# Reshaping a minibinder for a recombinase zinc ribbon protein

The surface covered by this 92-residue minibinder was a patch of strands and loops, with exposed aromatic and aliphatic side chains among charged ones. It belonged to a bacterial recombinase zinc beta ribbon domain-containing protein.

Target sequence: MILGKCPYCSDGNVEVRDKEVSGKKVKLYACSNAHWKTEDGELFELRDDASCEFRIWQNALGKYGKWLTYKEVRELLENETIEVELLSKKYGKKVYYKKFITLNPEYGVSVIWD

Starting binder: LREAFRREIRELLEEFREAEDEGEKRRVRRRIMRLLVAAIYFGYDDMGDVTRRVRETLGITRRQFADLLFNASLDMSEAAAKRIFRELARRQ

Computed backbone of the complex, before any changes:
Amino acid sequence: MILGKCPYCSDGNVEVRDKEVSGKKVKLYACSNAHWKTEDGELFELRDDASCEFRIWQNALGKYGKWLTYKEVRELLENETIEVELLSKKYGKKVYYKKFITLNPEYGVSVIWD
Amino acid sequence: LREAFRREIRELLEEFREAEDEGEKRRVRRRIMRLLVAAIYFGYDDMGDVTRRVRETLGITRRQFADLLFNASLDMSEAAAKRIFRELARRQ
């Protein structure tokens, strides 16, 4: 399944990949030109035949209670920046708040805190 | 409790350095990452020096560290995080 054009390479498309990490199913939204290898299922190294490194883990914002949907990733790829609702659980207190998130070439996505 | 957290991290990092086989190293690494996820779950904000020390000891890139962190969070629950921190408090 293709979600959009890769923002960091000329001919890649961001696709949905099914992953299993420590027995848990998770999706990886990765450029079609990005490929990794792993010996232990946890540490990933970019393969020599990869020409791109862009990917977003479905749970990249999991510490803020946010798992990225296909729609949100499509919007992110189209607009670079979208608004999402995040959850803070500081010291047992739950507070919902809206923040913009943006594409990031190293981590896939990051939160804009200003 | 913050001091107990930092002490546990130091002890786990030393255990990682002393481990001689890859299976043991991976188990200790998983323990380290679960502790970090639990700390983030309870809103520890000032962890930059801890995260750097972990990366350096594990010999991994920032990208690899982020991967480990995100994926360790897959099986972290509020109950699990509370158990981890209650255990740390008990050892003080």

All structures here were modeled, and every effect on binding is a prediction rather than a measurement. Each trial made substitutions in the parent sequence, the best binder up to that point.

## Trial 1: Asp45 to leucine, Asp67 to asparagine

According to the model, leucine in place of Asp45 and asparagine in place of Asp67 decreased binding. Asp45 had formed a salt bridge with target Lys90, while Asp67 had paired with target Arg55 and hydrogen-bonded to Trp57. Losing those negative charges may have mattered, but the variant could not be placed reliably.

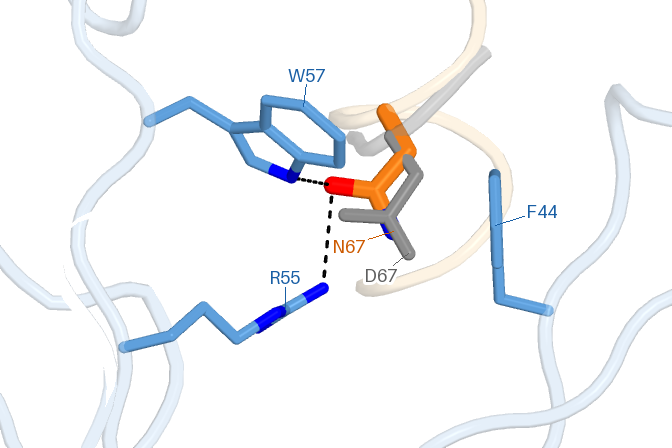
Asparagine in place of Asp67 near target Phe44, Arg55 and Trp57, with the old side chain gray, the new orange and target residues blue. In every panel, a dashed line is a polar contact in that particular model; the description keeps to bonds found in a majority of the models.

## Trial 2: Phe70 to tyrosine, Asp75 to arginine

The variant with tyrosine in place of Phe70 and arginine in place of Asp75 was predicted to engage the target far less strongly than the parent sequence. Phe70 had rested against target Trp57 and Ala60, and Asp75 had grazed target Lys24. A crowded hydroxyl or charge repulsion could be responsible, though the new pose was uncertain.

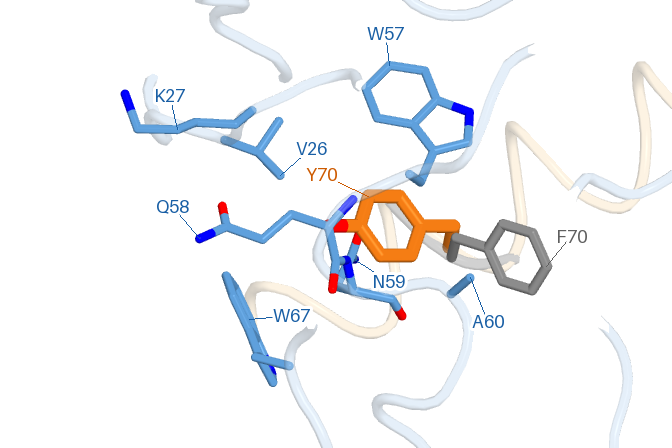
Tyrosine in place of Phe70, overlaid on the parent pose near target Trp57, Asn59 and Ala60.

## Trial 3: Arg26 to histidine, Leu68 to arginine

For histidine in place of Arg26 and arginine in place of Leu68, the prediction was reduced binding. Arg26 had leaned on target Asp40, and Leu68 on target Glu42 and Leu43. No dependable pose emerged, but a charged group may fit poorly where leucine lay.

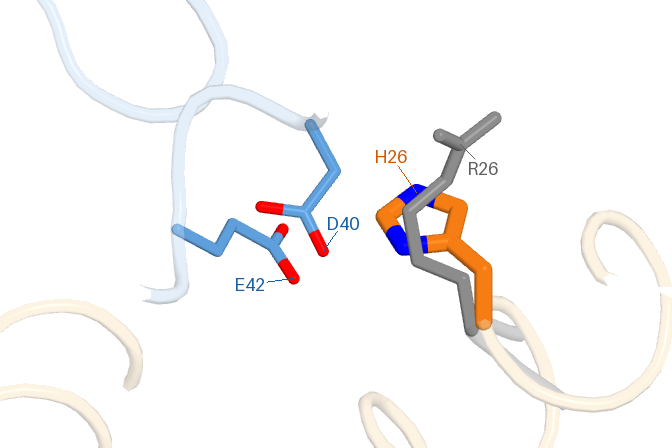
Histidine in place of Arg26, overlaid on the parent pose beside target Asp40 and Glu42.

## Trial 4: Asp45 to tryptophan, Gln64 to isoleucine

Modeled binding fell with tryptophan in place of Asp45 and isoleucine in place of Gln64. The salt bridge to target Lys90 disappeared. Isoleucine still touched target Leu43 but, lacking an amide, could not reproduce glutamine's hydrogen bond to the backbone of target Phe44.

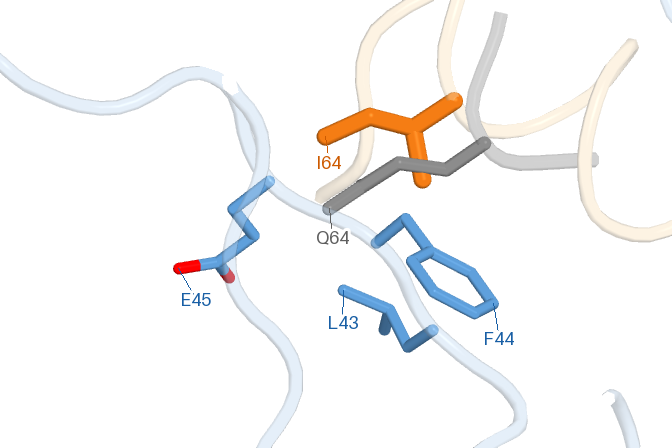
Isoleucine in place of Gln64 beside target Leu43, Phe44 and Glu45.

## Trial 5: Asp67 to proline, Leu74 to tyrosine

With proline in place of Asp67 and tyrosine in place of Leu74, the binder was expected to hold far more weakly. Proline removed the charge facing target Arg55 and may have distorted helix 4, while tyrosine added bulk where leucine had met target Val21, Asn59 and Trp67. The model settled on no clear arrangement.

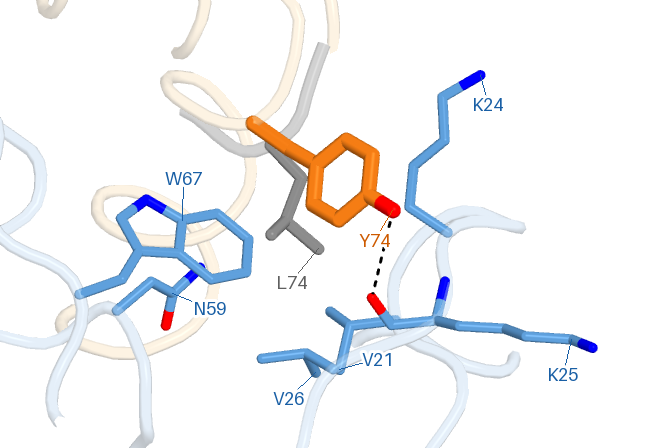
Tyrosine in place of Leu74 near target Val21, Asn59 and Trp67.

## Trial 6: Phe42 to leucine, Asp45 to tryptophan

For leucine in place of Phe42 and tryptophan in place of Asp45, the computed result was essentially unchanged binding. A backbone hydrogen bond to target Tyr91 and the bridge to Lys90 both vanished, so they appeared dispensable. This hinted that losing Gln64 had been the problem in trial 4. The parent sequence was retained.

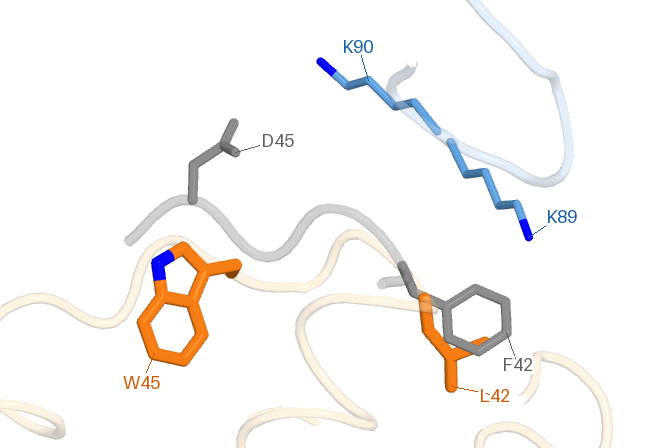
Leucine in place of Phe42 and tryptophan in place of Asp45 near target Lys89 and Lys90.

## Trial 7: Leu68 to lysine, Phe70 to leucine

In the model, lysine in place of Leu68 and leucine in place of Phe70 sharply decreased binding. The pair put a charge where leucine had met target Leu43 and removed the ring beside target Trp57. Either could have spoiled hydrophobic packing, but no trustworthy pose showed how.

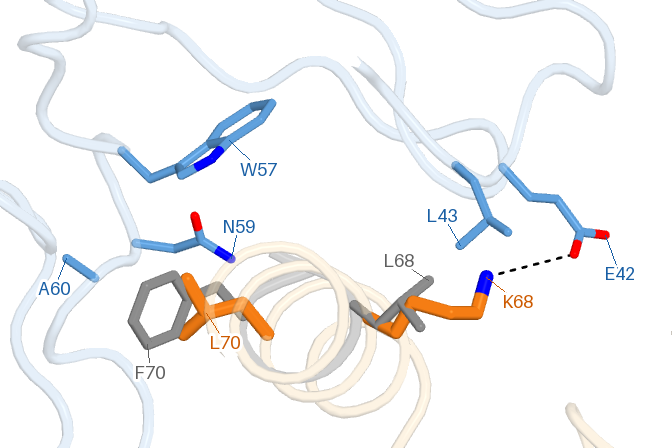
Lysine in place of Leu68 and leucine in place of Phe70 near target Leu43 and Trp57.

## Trial 8: Arg62 to glycine, Glu78 to serine

The variant with glycine in place of Arg62 and serine in place of Glu78 was predicted to bind about as strongly as the parent sequence, and was not kept. Arginine's packing against target Tyr107 dwindled to a glancing touch, while serine just reached target Lys89. Neither original side chain seemed essential.

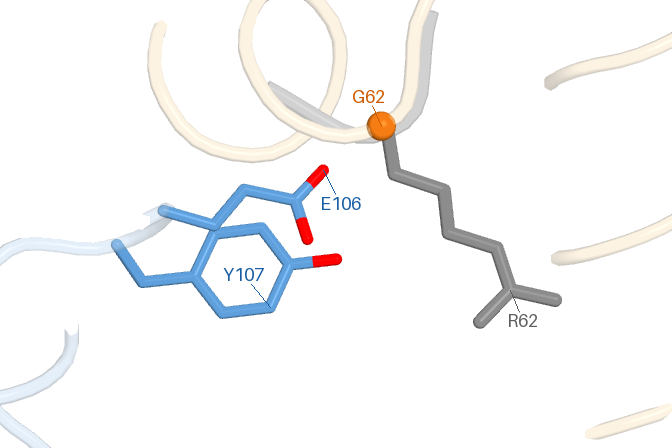
Glycine in place of Arg62 beside target Glu106 and Tyr107.

## Trial 9: Arg30 to lysine, Leu74 to methionine

Lysine in place of Arg30 and methionine in place of Leu74 drew a prediction of reduced binding. Lysine preserved the salt bridge to target Glu42 but lost arginine's packing there. Methionine exchanged target Val21 for Lys24. Conserving charge and hydrophobicity was apparently not enough.

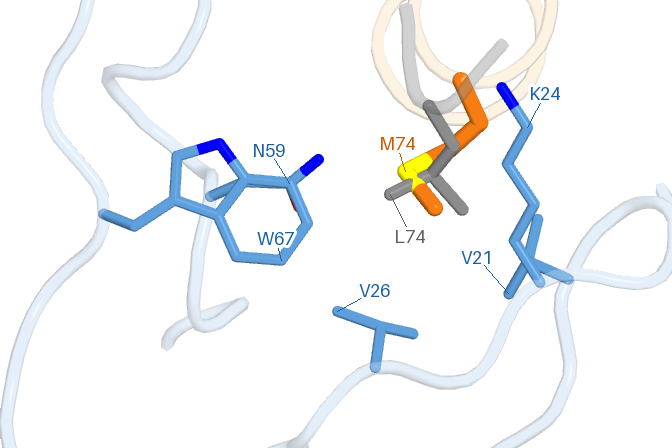
Methionine in place of Leu74 among target Val21, Lys24 and Trp67.

## Trial 10: Arg63 to glutamine, Ala79 to glutamate

According to the model, glutamine in place of Arg63 and glutamate in place of Ala79 greatly increased binding. Arg63 had paired with target Glu53 but sat near the positive target Arg55. Neutral glutamine nestled against that arginine, made a backbone hydrogen bond with it and also bonded to target Trp36.

Relief of repulsion plausibly outweighed the lost salt bridge. Glu79 made no lasting target contact, though its contribution was not tested separately. Both substitutions entered the parent sequence.

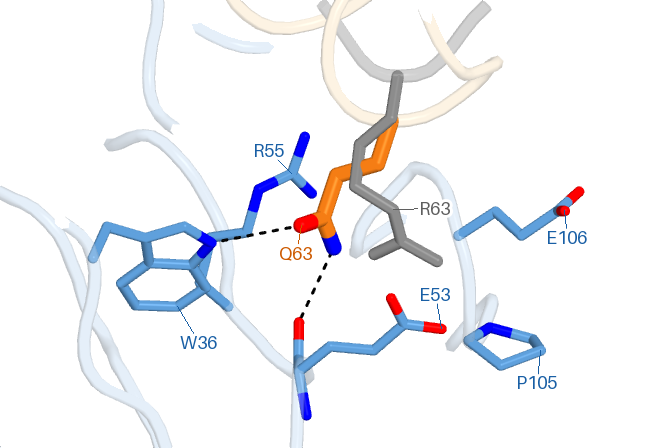
Glutamine in place of Arg63 among target Trp36, Glu53 and Arg55.

## Trial 11: Leu74 to phenylalanine, Asp75 to alanine

With phenylalanine in place of Leu74 and alanine in place of Asp75, predicted engagement was weaker than for the new parent sequence. The ring kept leucine's partners and added target Lys24, while alanine gave up faint contacts. Elsewhere, binder Asp67 and Asn71 lost packing against target Phe44 and Trp57, respectively, perhaps because the helix shifted.

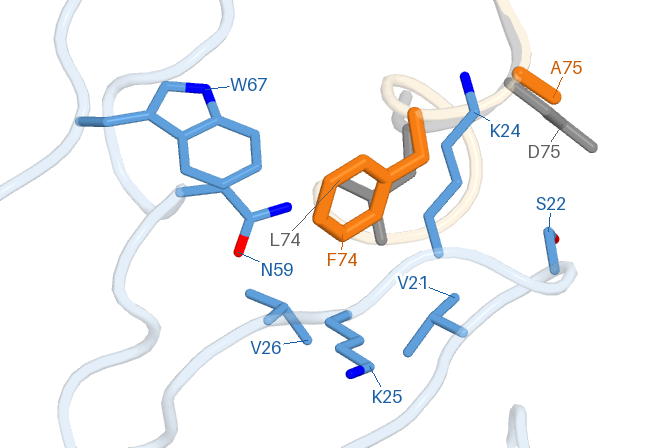
Phenylalanine in place of Leu74 and alanine in place of Asp75 near target Val21, Lys24 and Trp67.

## Trial 12: Tyr41 to alanine, Asp75 to glutamate

For alanine in place of Tyr41 and glutamate in place of Asp75, the prediction was reduced binding. Position 41 only brushed target Lys89 before and after, and the longer glutamate gained a hydrogen bond to target Ser22. Binder Gln63 swapped one hydrogen bond for another. These contacts did not explain the decline.

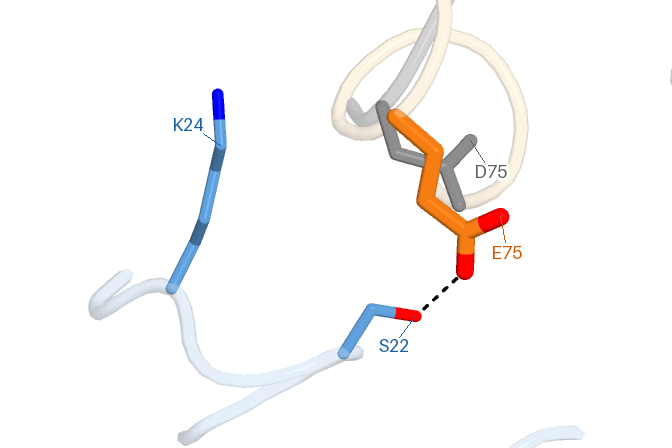
Glutamate in place of Asp75 beside target Ser22 and Lys24.

## Trial 13: Arg55 to methionine, Asn71 to isoleucine

Modeled binding rose with methionine in place of the binder's Arg55 and isoleucine in place of Asn71. Isoleucine retained asparagine's contacts with target Val21 and Trp57 and added Glu42. A hydrocarbon probably suited the valine and tryptophan better than an amide did. Met55 had no consistent target contact but could have helped indirectly. Both substitutions were carried forward.

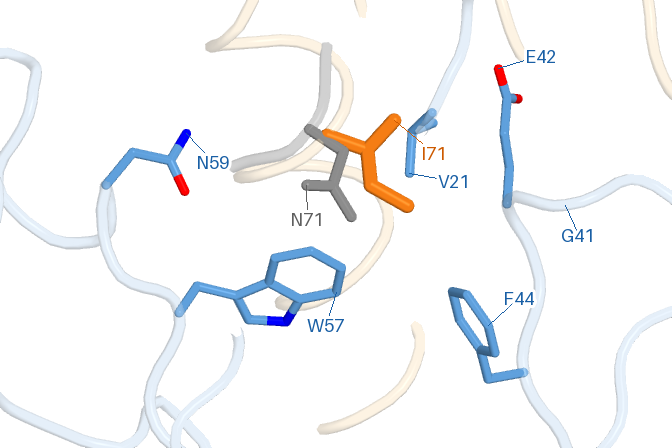
Isoleucine in place of Asn71 among target Val21, Glu42 and Trp57.

## Trial 14: Arg26 to glutamine, Ile71 to leucine

The variant with glutamine in place of Arg26 and leucine in place of Ile71 was predicted to bind far less strongly. Glutamine scarcely reached target Asp40. Leucine added target Phe44, yet binder Asp67 and Phe70 lost packing against target Trp57 and Tyr107, respectively. The missing charge, altered branching or both may have been responsible.

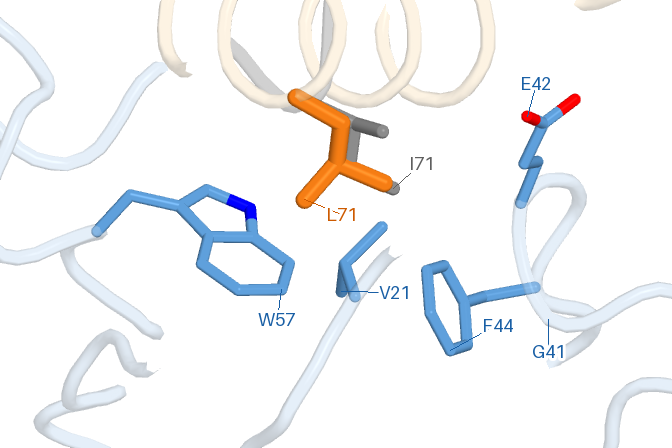
Leucine in place of Ile71 among target Val21, Phe44 and Trp57.

## Trial 15: Arg29 to leucine, Tyr41 to glycine

For leucine in place of Arg29 and glycine in place of Tyr41, the computed result was much weaker binding. Leucine forfeited salt bridges to target Asp40 and Glu42. Glycine traded tyrosine's hold on target Lys63 for backbone hydrogen bonds with Lys90 and Tyr91, apparently poor compensation.

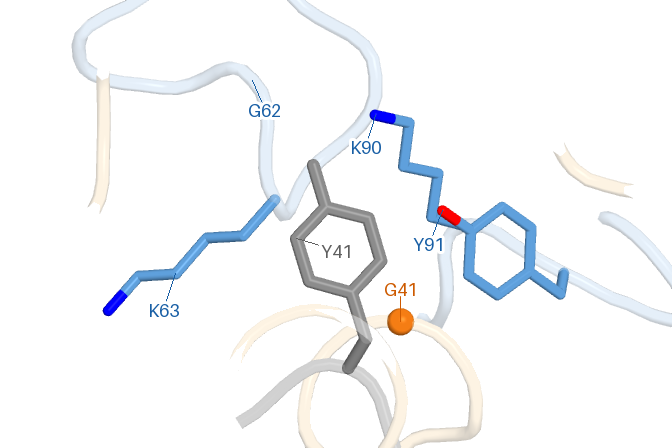
Glycine in place of Tyr41 near target Lys63, Lys90 and Tyr91.

## Trial 16: Gln63 to arginine, Phe70 to isoleucine

In the model, arginine in place of Gln63 and isoleucine in place of Phe70 greatly decreased binding. Arginine recovered the bridge to target Glu53 but again approached target Arg55, consistent with the repulsion proposed earlier. The smaller isoleucine also lost the contact Phe70 had made with target Tyr107, so the causes could not be separated.

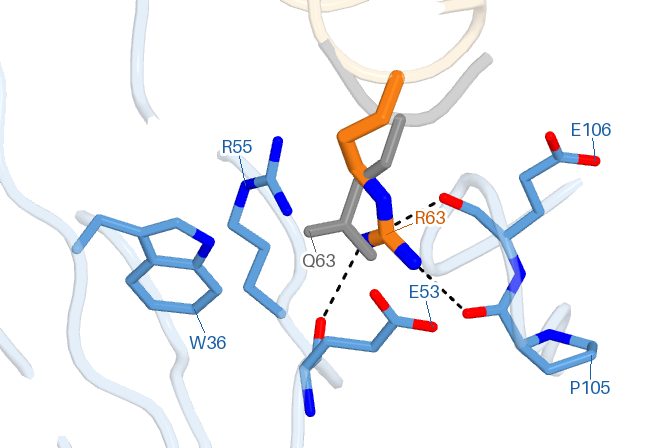
Arginine in place of Gln63 among target Glu53, Arg55 and Glu106.

## Trial 17: Arg26 to glutamine, Leu74 to lysine

With glutamine in place of Arg26 and lysine in place of Leu74, expected engagement was far weaker than for the parent sequence. Glutamine again only skimmed target Asp40. Lysine bonded to the backbone of target Val21 but lost Val26 and Asn59, and its charge was probably unwelcome beside target Lys24.

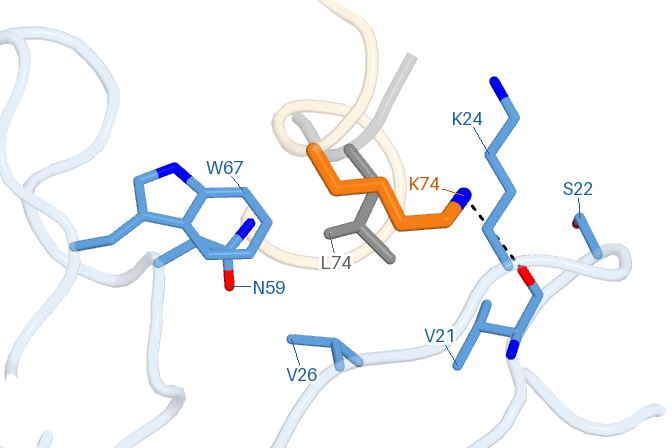
Lysine in place of Leu74 among target Val21, Lys24 and Trp67.

## What the predictions favored

The best design came from trial 13. It carried Met55, Gln63, Ile71 and Glu79, and its predicted binding far exceeded that of the start.

Final binder: LREAFRREIRELLEEFREAEDEGEKRRVRRRIMRLLVAAIYFGYDDMGDVTRRVMETLGITRQQFADLLFIASLDMSEEAAKRIFRELARRQ

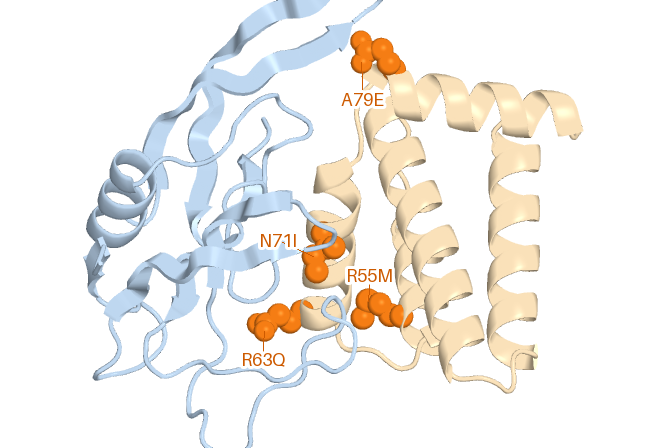
The final complex, with the target pale blue, the binder pale orange and substituted side chains as orange spheres.

Helix 4 carried most of the interface. The predictions favored hydrophobic side chains at its center: Leu68 against target Leu43, aromatic Phe70 and branched Ile71 against target Trp57, and Leu74 against target Val26 and Trp67. Beside these they favored neutral Gln63 and acidic Asp67 at target Arg55, with Gln64 bonding to the backbone of target Phe44. On helix 2, the preferred design kept Arg26, Arg29 and Arg30 facing the target's acidic Asp40 and Glu42, and Tyr41 against target Lys63.

Binder positions 42, 45, 62 and 78 seemed more tolerant, at least in the starting design. Because substitutions came in pairs, each individual preference remained an inference. Overall, the predictions favored preserving the helix 2 arginines and avoiding proline within helix 4, larger rings at position 74, and positive charge at positions 63, 68 and 74.